# A nanobody against the strand and helix of PqqD

A tyrosine, the only one in the target chain, lies on a strand of the actinomycete coenzyme PQQ synthesis protein D (PqqD). That strand and a neighbouring helix formed the site addressed here by a nanobody. All structures and binding effects described below were computed, and none was measured experimentally.

Target sequence: MILALADGVSFRQTNTGLVMLFNRVSGIMYELNETAAEIAKIVADGATRLDELVDRMCVAFDGDSALIGEDTRRFVSDFIKLGIVTAREGED

Starting nanobody: DVQLQASGGGSVQAGGSLRLSCVASQNVFSGIEAGWYRQVPGSQRERVALIFNSIKIYAGSVEGRFTISRDNAKNSIYLQMNNLKPEDSAVYYCRALYSGDYWGQGTQVTVSS

Backbone model:
Amino acid sequence: MILALADGVSFRQTNTGLVMLFNRVSGIMYELNETAAEIAKIVADGATRLDELVDRMCVAFDGDSALIGEDTRRFVSDFIKLGIVTAREGED
Amino acid sequence: DVQLQASGGGSVQAGGSLRLSCVASQNVFSGIEAGWYRQVPGSQRERVALIFNSIKIYAGSVEGRFTISRDNAKNSIYLQMNNLKPEDSAVYYCRALYSGDYWGQGTQVTVSS
């Protein structure tokens, strides 16, 4: 599974550190917590394999790798449901 | 039986502020989606602000002016509305999507120029 920001979605960060995604087509703004923001940063930097994303999240955050991986997959699922991330078949 | 009670509407001049509250009779705002919609007569109900799991979602027309929050201990969600504009005038409805789809009765917001 290869992940990318959907067309028209851009990553934004305010001077106060608030992380947002903006969908230029719909006009919708998405305010992200710390975990979701890191996922968005990684995916926005380029097309990203899901297993690579999970590995990078486990490096970026302290704690149980299995729990971090589970949380990462939940946020990815939410991002796909919201239409701000696309997923395509690819080598995992 | 789940009931959502919306309150806090009223009349204000442009540039003013209002705070909407929605209290539920049960803990239904800890579910997948909780939020606020608005409707003017003759139009479809539109999304204003909602919490989807841990993600806050805002219509572009209200971003930076409106803030959604949730207090699960009080079974409540809130909408802080700053720098109000005449186009914000509408009936505002709270919603909870949990085991069912629940809507409040609405609260009127009227913003005069």

Residues are numbered sequentially along each chain, not by an antibody convention. In the starting model, the binder's CDR2 ran along the target strand, with backbone hydrogen bonds from Lys56 to target Glu31 and from Tyr58 to target Met29. In the framework, Gly60 made a similar bond to target Gly27, and Glu63 lay against Met29. Binder residues 52 to 54 faced the helix, while Ile55 and Ile57 contacted both the helix and the target's Tyr30.

Each round was compared with the template, meaning the best design up to that point. Substitutions were carried forward only where a new template is noted.

## CDR2 across the site

Round 1 introduced I32P+A34S+F52Y into the binder. Ile32 and Ala34, in CDR1, had no persistent contact with the target, whereas Phe52 rested on the target's Asp78 and Leu82. With this combination, predicted binding improved, and the variant became the template. Tyr52 kept the same partners, and Pro32 and Ser34 remained out of contact. The contacts therefore did not explain the gain, and no single substitution could be credited.

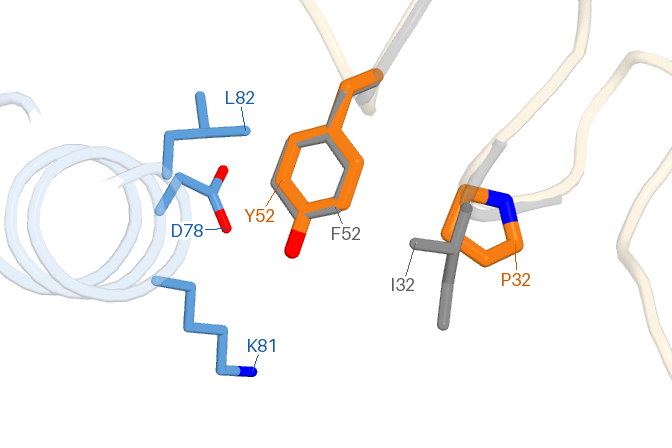
F52Y and I32P with target Asp78, Lys81 and Leu82; in the close-ups, old side chains are gray, new ones orange and target residues blue. Dashes in these pictures mark polar contacts in a single prediction; the text counts only contacts that most of the models share.

Round 2 tested I55R. The binder's Ile55 sat among the target's Tyr30, Leu32, Phe79 and Leu82, where strand meets helix. The substitution counted as a heavy loss for predicted binding. No reliable complex was obtained, probably because a long, charged side chain was poorly suited to this hydrophobic pocket.

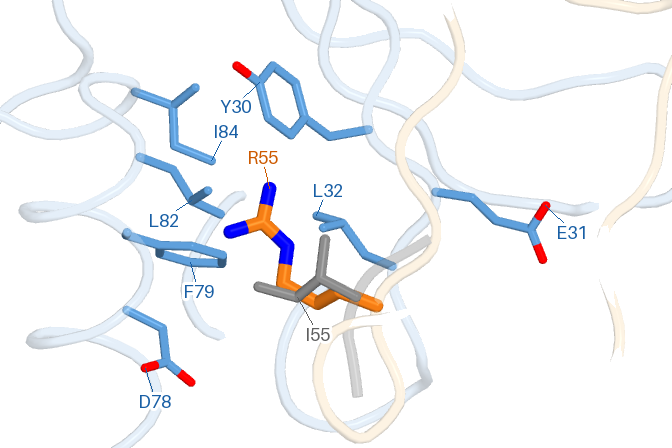
I55R, laid onto the earlier design's pose, with target Tyr30, Leu32, Phe79 and Leu82.

In round 3, K56Y replaced a lysine that lay against target Glu31 and bonded to its backbone. This substitution weakened predicted binding. Tyr56 preserved both interactions, and the binder's Glu63 gained a contact with target Met20. The loss may have reflected the removal of a positive charge from beside the acidic glutamate.

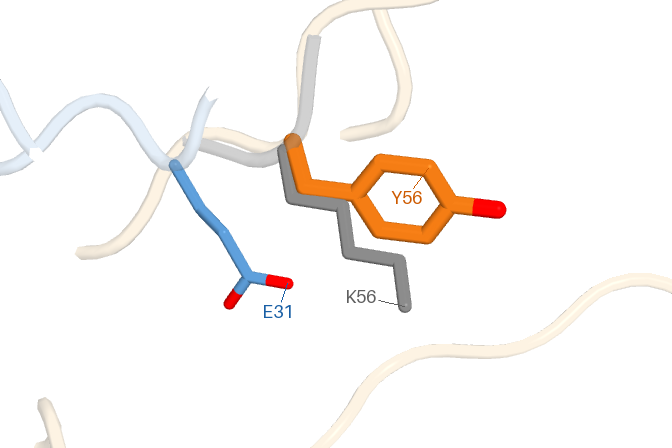
K56Y beside target Glu31.

Round 4 examined I55L, exchanging the isoleucine that touched target Tyr30, Leu32, Phe79 and Leu82 for its isomer. Under this substitution, computed affinity fell sharply. Leu55 contacted only the helix, at Phe75 and Phe79, having lost Tyr30, Leu32 and Leu82. Hydrophobicity alone thus seemed insufficient: isoleucine branches closer to the backbone, and that shape apparently let it reach both sides of the pocket.

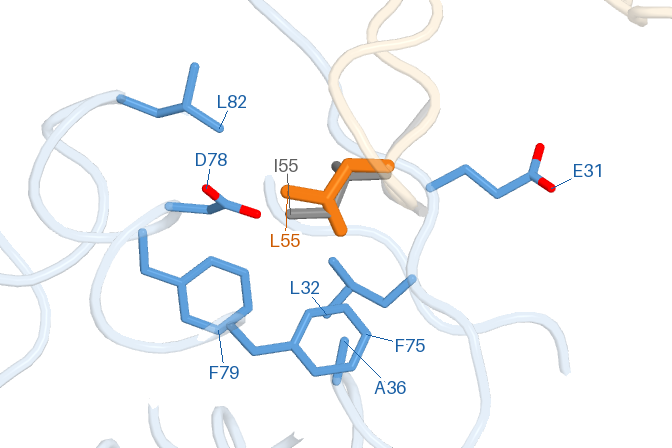
I55L with target Leu32, Phe75, Phe79 and Leu82.

Round 5 made I57D, at the binder residue that covered target Tyr30 and Leu82. The modelled interaction suffered severely. The variant could not be placed with confidence, plausibly because a carboxylate would have had to shed water against a largely nonpolar surface.

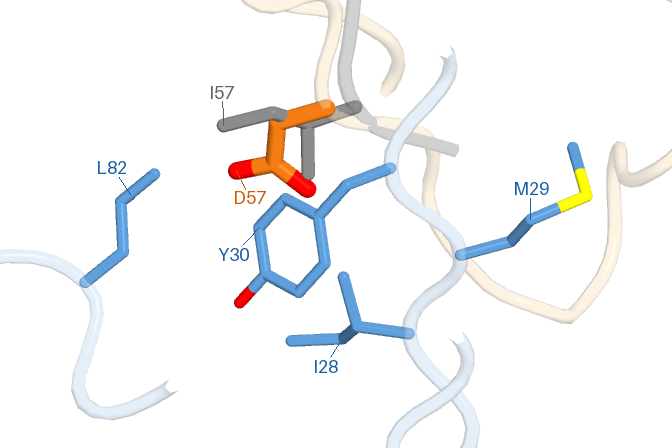
I57D with target Ile28, Met29, Tyr30 and Leu82.

## The strand edge and its flanking side chains

Round 6 introduced Y58K. The binder's Tyr58 had engaged the target through its backbone hydrogen bond to Met29. In this case, predicted binding became much worse. Lys58 retained that bond and even formed a salt bridge with target Glu31, so the contacts did not account for the decline. A broad aromatic ring may have offered something that a flexible chain could not.

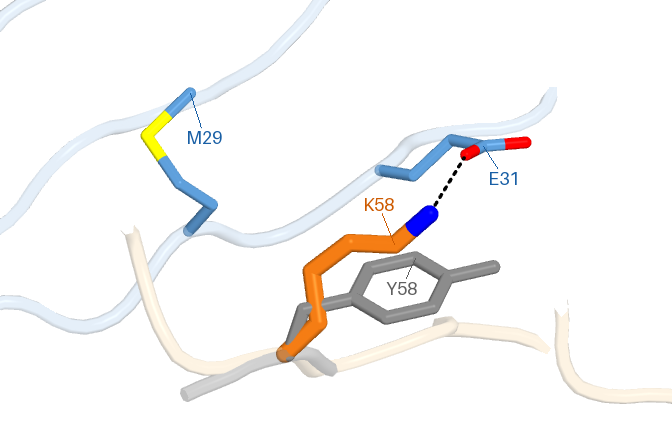
Y58K with target Met29 and Glu31.

Round 7 combined Y52S+I55R+Y58R, altering the residues that met the helix at Asp78 and Leu82, filled the hydrophobic pocket and paired with target Met29. The set was judged highly unfavourable for predicted binding. It yielded no dependable arrangement of the two proteins. I55R had done the same alone, so little could be inferred about its companions.

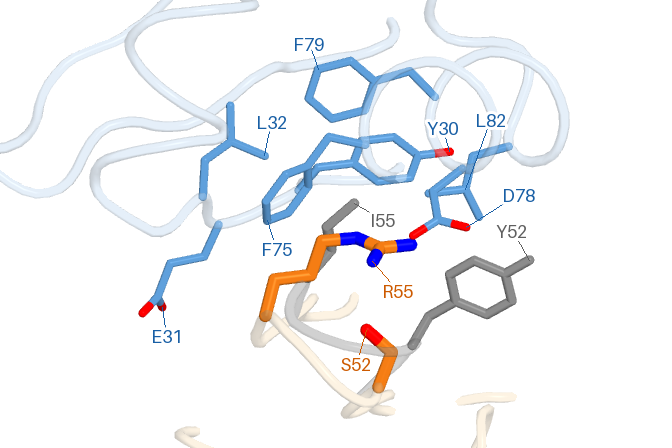
I55R and Y52S, laid onto the earlier design's pose, with target Tyr30, Leu32, Asp78, Phe79 and Leu82.

In round 8, A59P changed a binder alanine that only grazed target Gly27. The substitution strengthened predicted binding and was adopted into the template. Pro59 made equally marginal contact, but the neighbouring Tyr58 gained a hydrogen bond to target Glu31. Since proline restricts the backbone, it may have held this end of CDR2 in a shape suited to the strand.

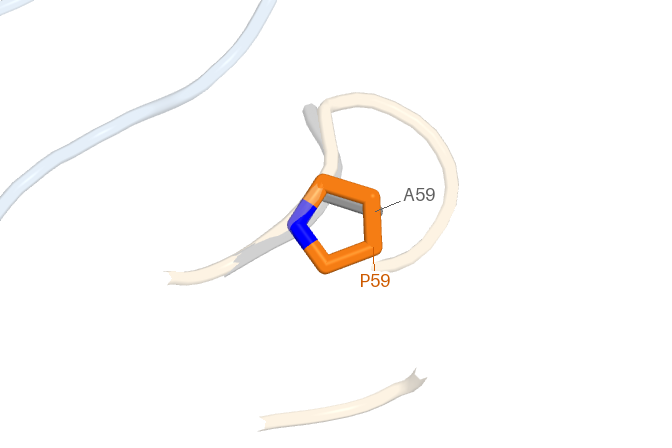
A59P, with no target residue close enough to be drawn.

Round 9 tested Y58V, at a tyrosine that now bonded to both the backbone of target Met29 and to Glu31. Computed affinity dropped steeply. Val58 kept the backbone bond but not the bond to Glu31, and a salt bridge that the template's Lys56 made with Glu31 also disappeared. Valine favours strands, yet it was probably too short and too nonpolar to support the interactions around the glutamate.

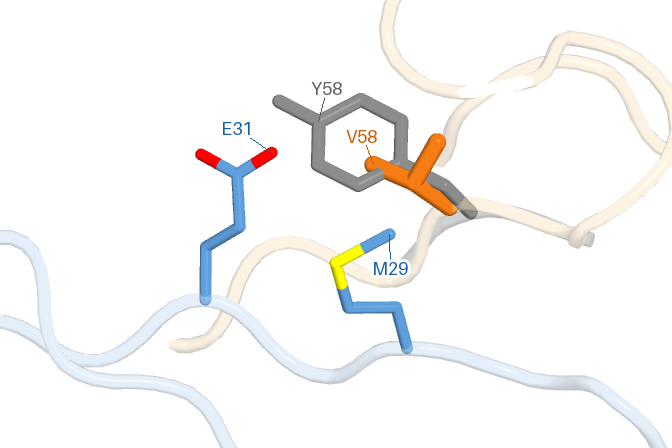
Y58V with target Met29 and Glu31.

Round 10 replaced the same tyrosine, with its bonds to target Met29 and Glu31, through Y58W. The modelled interaction benefited, and this variant became the template. Trp58 maintained both bonds and additionally lay against Met29, although the binder's Gly60 lost its backbone bond to target Gly27. The indole likely suited the position because it combined a hydrogen-bond donor with a larger face for the methionine.

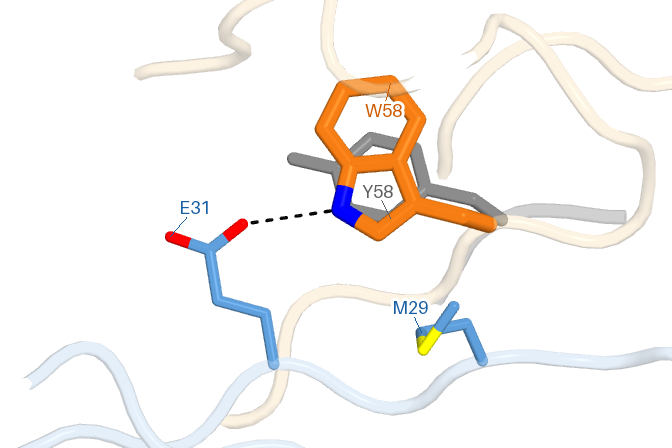
Y58W with target Met29 and Glu31.

Round 11 made I57W, in place of the isoleucine touching target Tyr30 and Leu82. Here predicted binding deteriorated greatly. No credible complex emerged. Adjacent side chains on a strand point in opposite directions, and position 57, facing the junction with the helix, presumably lacked the room available at position 58.

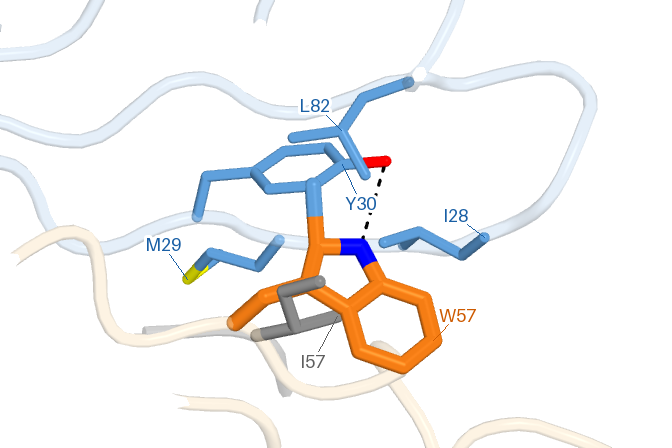
I57W with target Ile28, Met29, Tyr30 and Leu82.

Round 12 introduced Y52F+N53G+W58Y. In the template, Tyr52 rested on target Asp78 and Leu82, Asn53 touched and hydrogen-bonded to Asp78, and Trp58 engaged Met29 and Glu31. The combination counted as a loss for predicted binding. Phe52 kept its partners and added target Lys81, but Gly53 made no lasting contact, and Tyr58 retained only the backbone bond to Met29. The bond from binder Gly60 to target Gly27 returned. Round 10 suggested that removing tryptophan contributed, while the cost of losing Asn53 could not be separated.

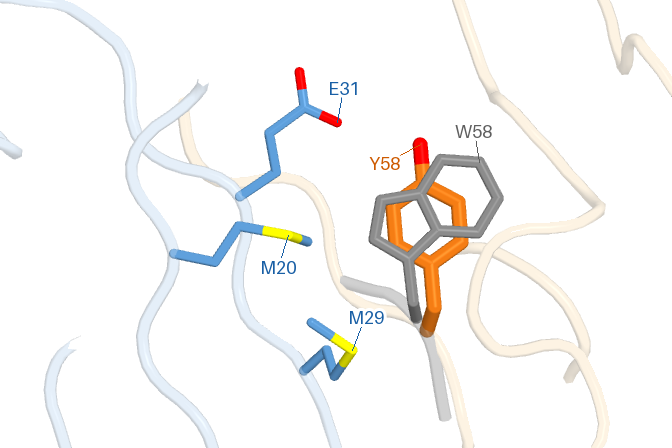
W58Y with target Met20, Met29 and Glu31.

In round 13, I57L altered the branching of the side chain that spanned target Tyr30 and Leu82. This substitution greatly weakened predicted binding. Leu57 held on to Tyr30 but exchanged Leu82 for Ile28, and the binder's Trp58 now lay against Glu31 without hydrogen-bonding to it. As at position 55, leucine failed to bridge strand and helix, which suggested a need for the particular shape of isoleucine.

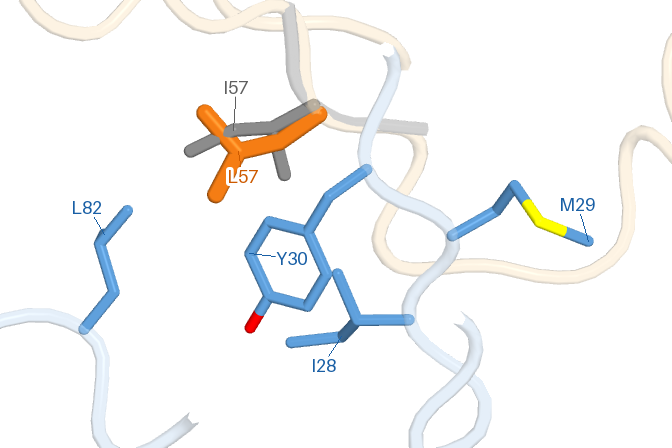
I57L with target Ile28, Met29, Tyr30 and Leu82.

## The helix face and the adjoining pocket

Round 14 tested Y52N, at the binder ring lying on target Asp78 and Leu82. Under this substitution, computed affinity declined markedly. The position of the nanobody became uncertain. A small amide could in principle have bonded to the aspartate, but it probably could not replace the ring's coverage of the leucine.

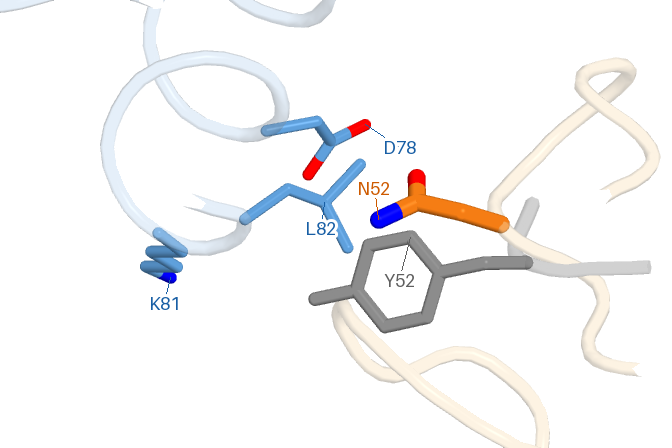
Y52N with target Asp78, Lys81 and Leu82.

Round 15 combined Y52R+K56R+I57W. The original residues contacted, respectively, target Asp78 and Leu82, Glu31 (salt bridge included), and Tyr30 and Leu82. The modelled interaction suffered badly. No trustworthy complex was found, despite the prospect of pairing arginines with acidic target residues. I57W alone had been enough to cause this, so neither arginine could be assessed.

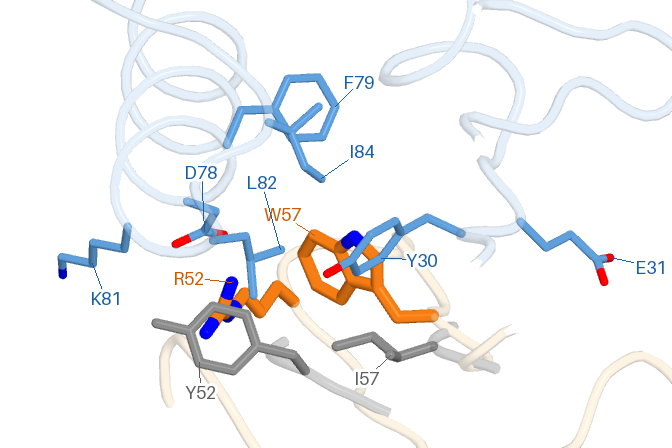
I57W and Y52R with target Tyr30, Asp78, Lys81 and Leu82.

Round 16 made Y52G+I55L+W58H, changing the ring on the target helix, the isoleucine in the pocket and the indole against Met29 and Glu31. For this variant, predicted binding was far poorer. Its placement was unresolved. I55L alone had been costly but had still given a defined complex, so shrinking the flanking aromatic residues may have compounded the damage.

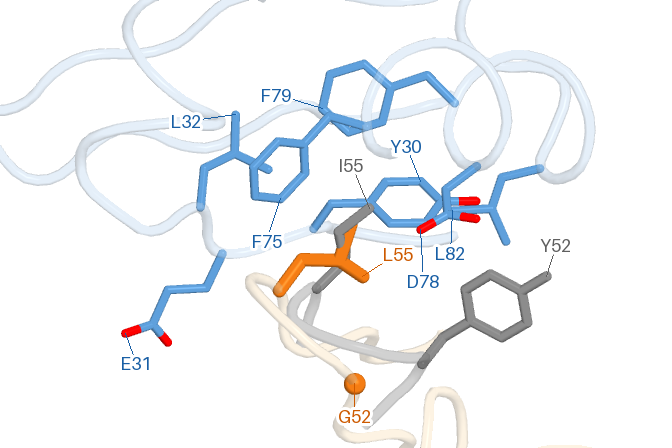
I55L and Y52G with target Tyr30, Leu32, Asp78, Phe79 and Leu82.

Round 17 introduced Y52E+S54Y+I55Y. Tyr52 had met target Asp78 and Leu82, Ser54 had touched Phe75, and Ile55 had occupied the pocket. The set ranked as a major loss for predicted binding. Again no convincing complex formed. Repulsion between binder Glu52 and target Asp78, and crowding by the new tyrosines, were both plausible causes but could not be distinguished.

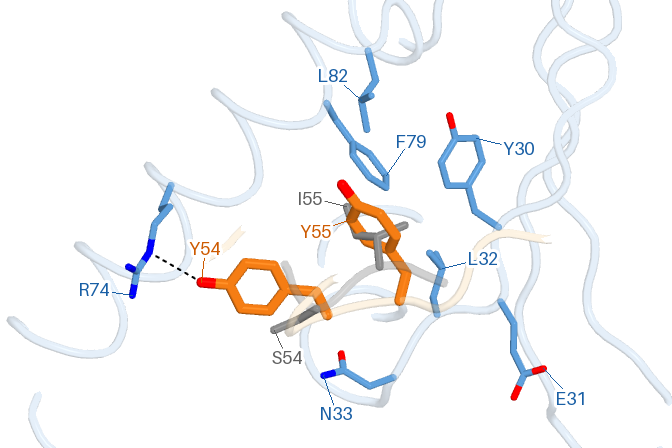
I55Y and S54Y with target Tyr30, Leu32, Phe79 and Leu82.

In round 18, Y52T put a short, branched side chain in place of the ring on target Asp78 and Leu82. The substitution strongly weakened predicted binding. The model gave no settled position for the binder. Together with Y52N, this implied that hydrogen-bonding capacity could not make up for the missing aromatic surface.

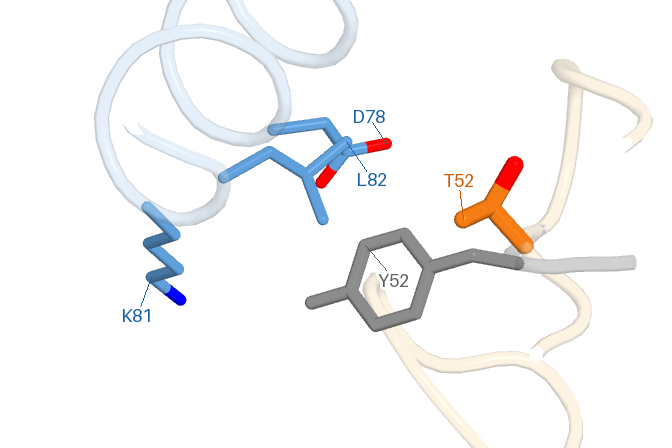
Y52T with target Asp78, Lys81 and Leu82.

Round 19 tested Y52F, removing only the hydroxyl from the residue on target Asp78 and Leu82. Computed affinity hardly moved, and the template was retained. Phe52 kept both contacts and also touched target Lys81, so the ring appeared to be the important feature. By inference, the loss in round 12 arose mainly at positions 53 or 58, and the gain in round 1 may have owed more to CDR1 than to F52Y.

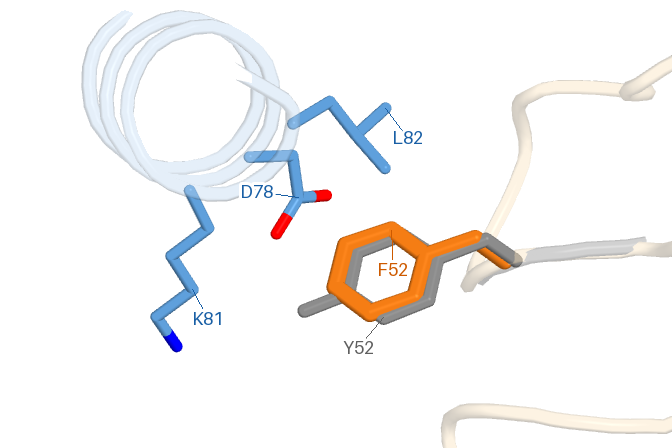
Y52F with target Asp78, Lys81 and Leu82.

## The complex and the preferences of the site

The best design was the template established in round 10, carrying I32P+A34S+F52Y+Y58W+A59P. It was predicted to bind far better than the starting nanobody, and its interface was modelled with confidence.

Final nanobody: DVQLQASGGGSVQAGGSLRLSCVASQNVFSGPESGWYRQVPGSQRERVALIYNSIKIWPGSVEGRFTISRDNAKNSIYLQMNNLKPEDSAVYYCRALYSGDYWGQGTQVTVSS

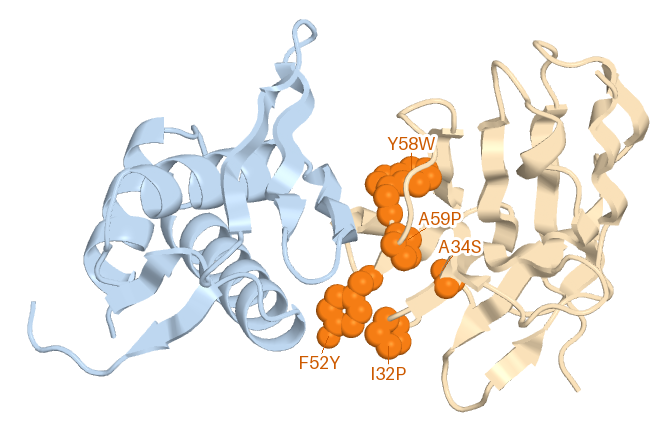
The whole final complex, with the target pale blue, the binder pale orange and the side chains that differ from the start as orange spheres.

The predictions favoured a CDR2 that paired, backbone to backbone, with target Met29 and Glu31 while presenting closely fitted hydrophobic side chains to the junction of strand and helix. Isoleucine was preferred at binder position 55, among target Tyr30, Leu32, Phe79 and Leu82, and at position 57, across Tyr30 and Leu82. Position 52 called for an aromatic ring, either tyrosine or phenylalanine, over target Asp78 and Leu82. Asn53 and Ser54 completed the contact with the helix, although neither was varied alone.

Along the strand, the models favoured lysine over tyrosine at binder position 56, beside target Glu31, and a large aromatic residue at 58, where tryptophan both covered Met29 and bonded to Glu31. Proline at 59 helped, apparently indirectly. The predictions argued against charge or even leucine at 55 and 57, tryptophan at 57, small polar residues at 52, and giving up the ring at 58, even in exchange for a salt bridge.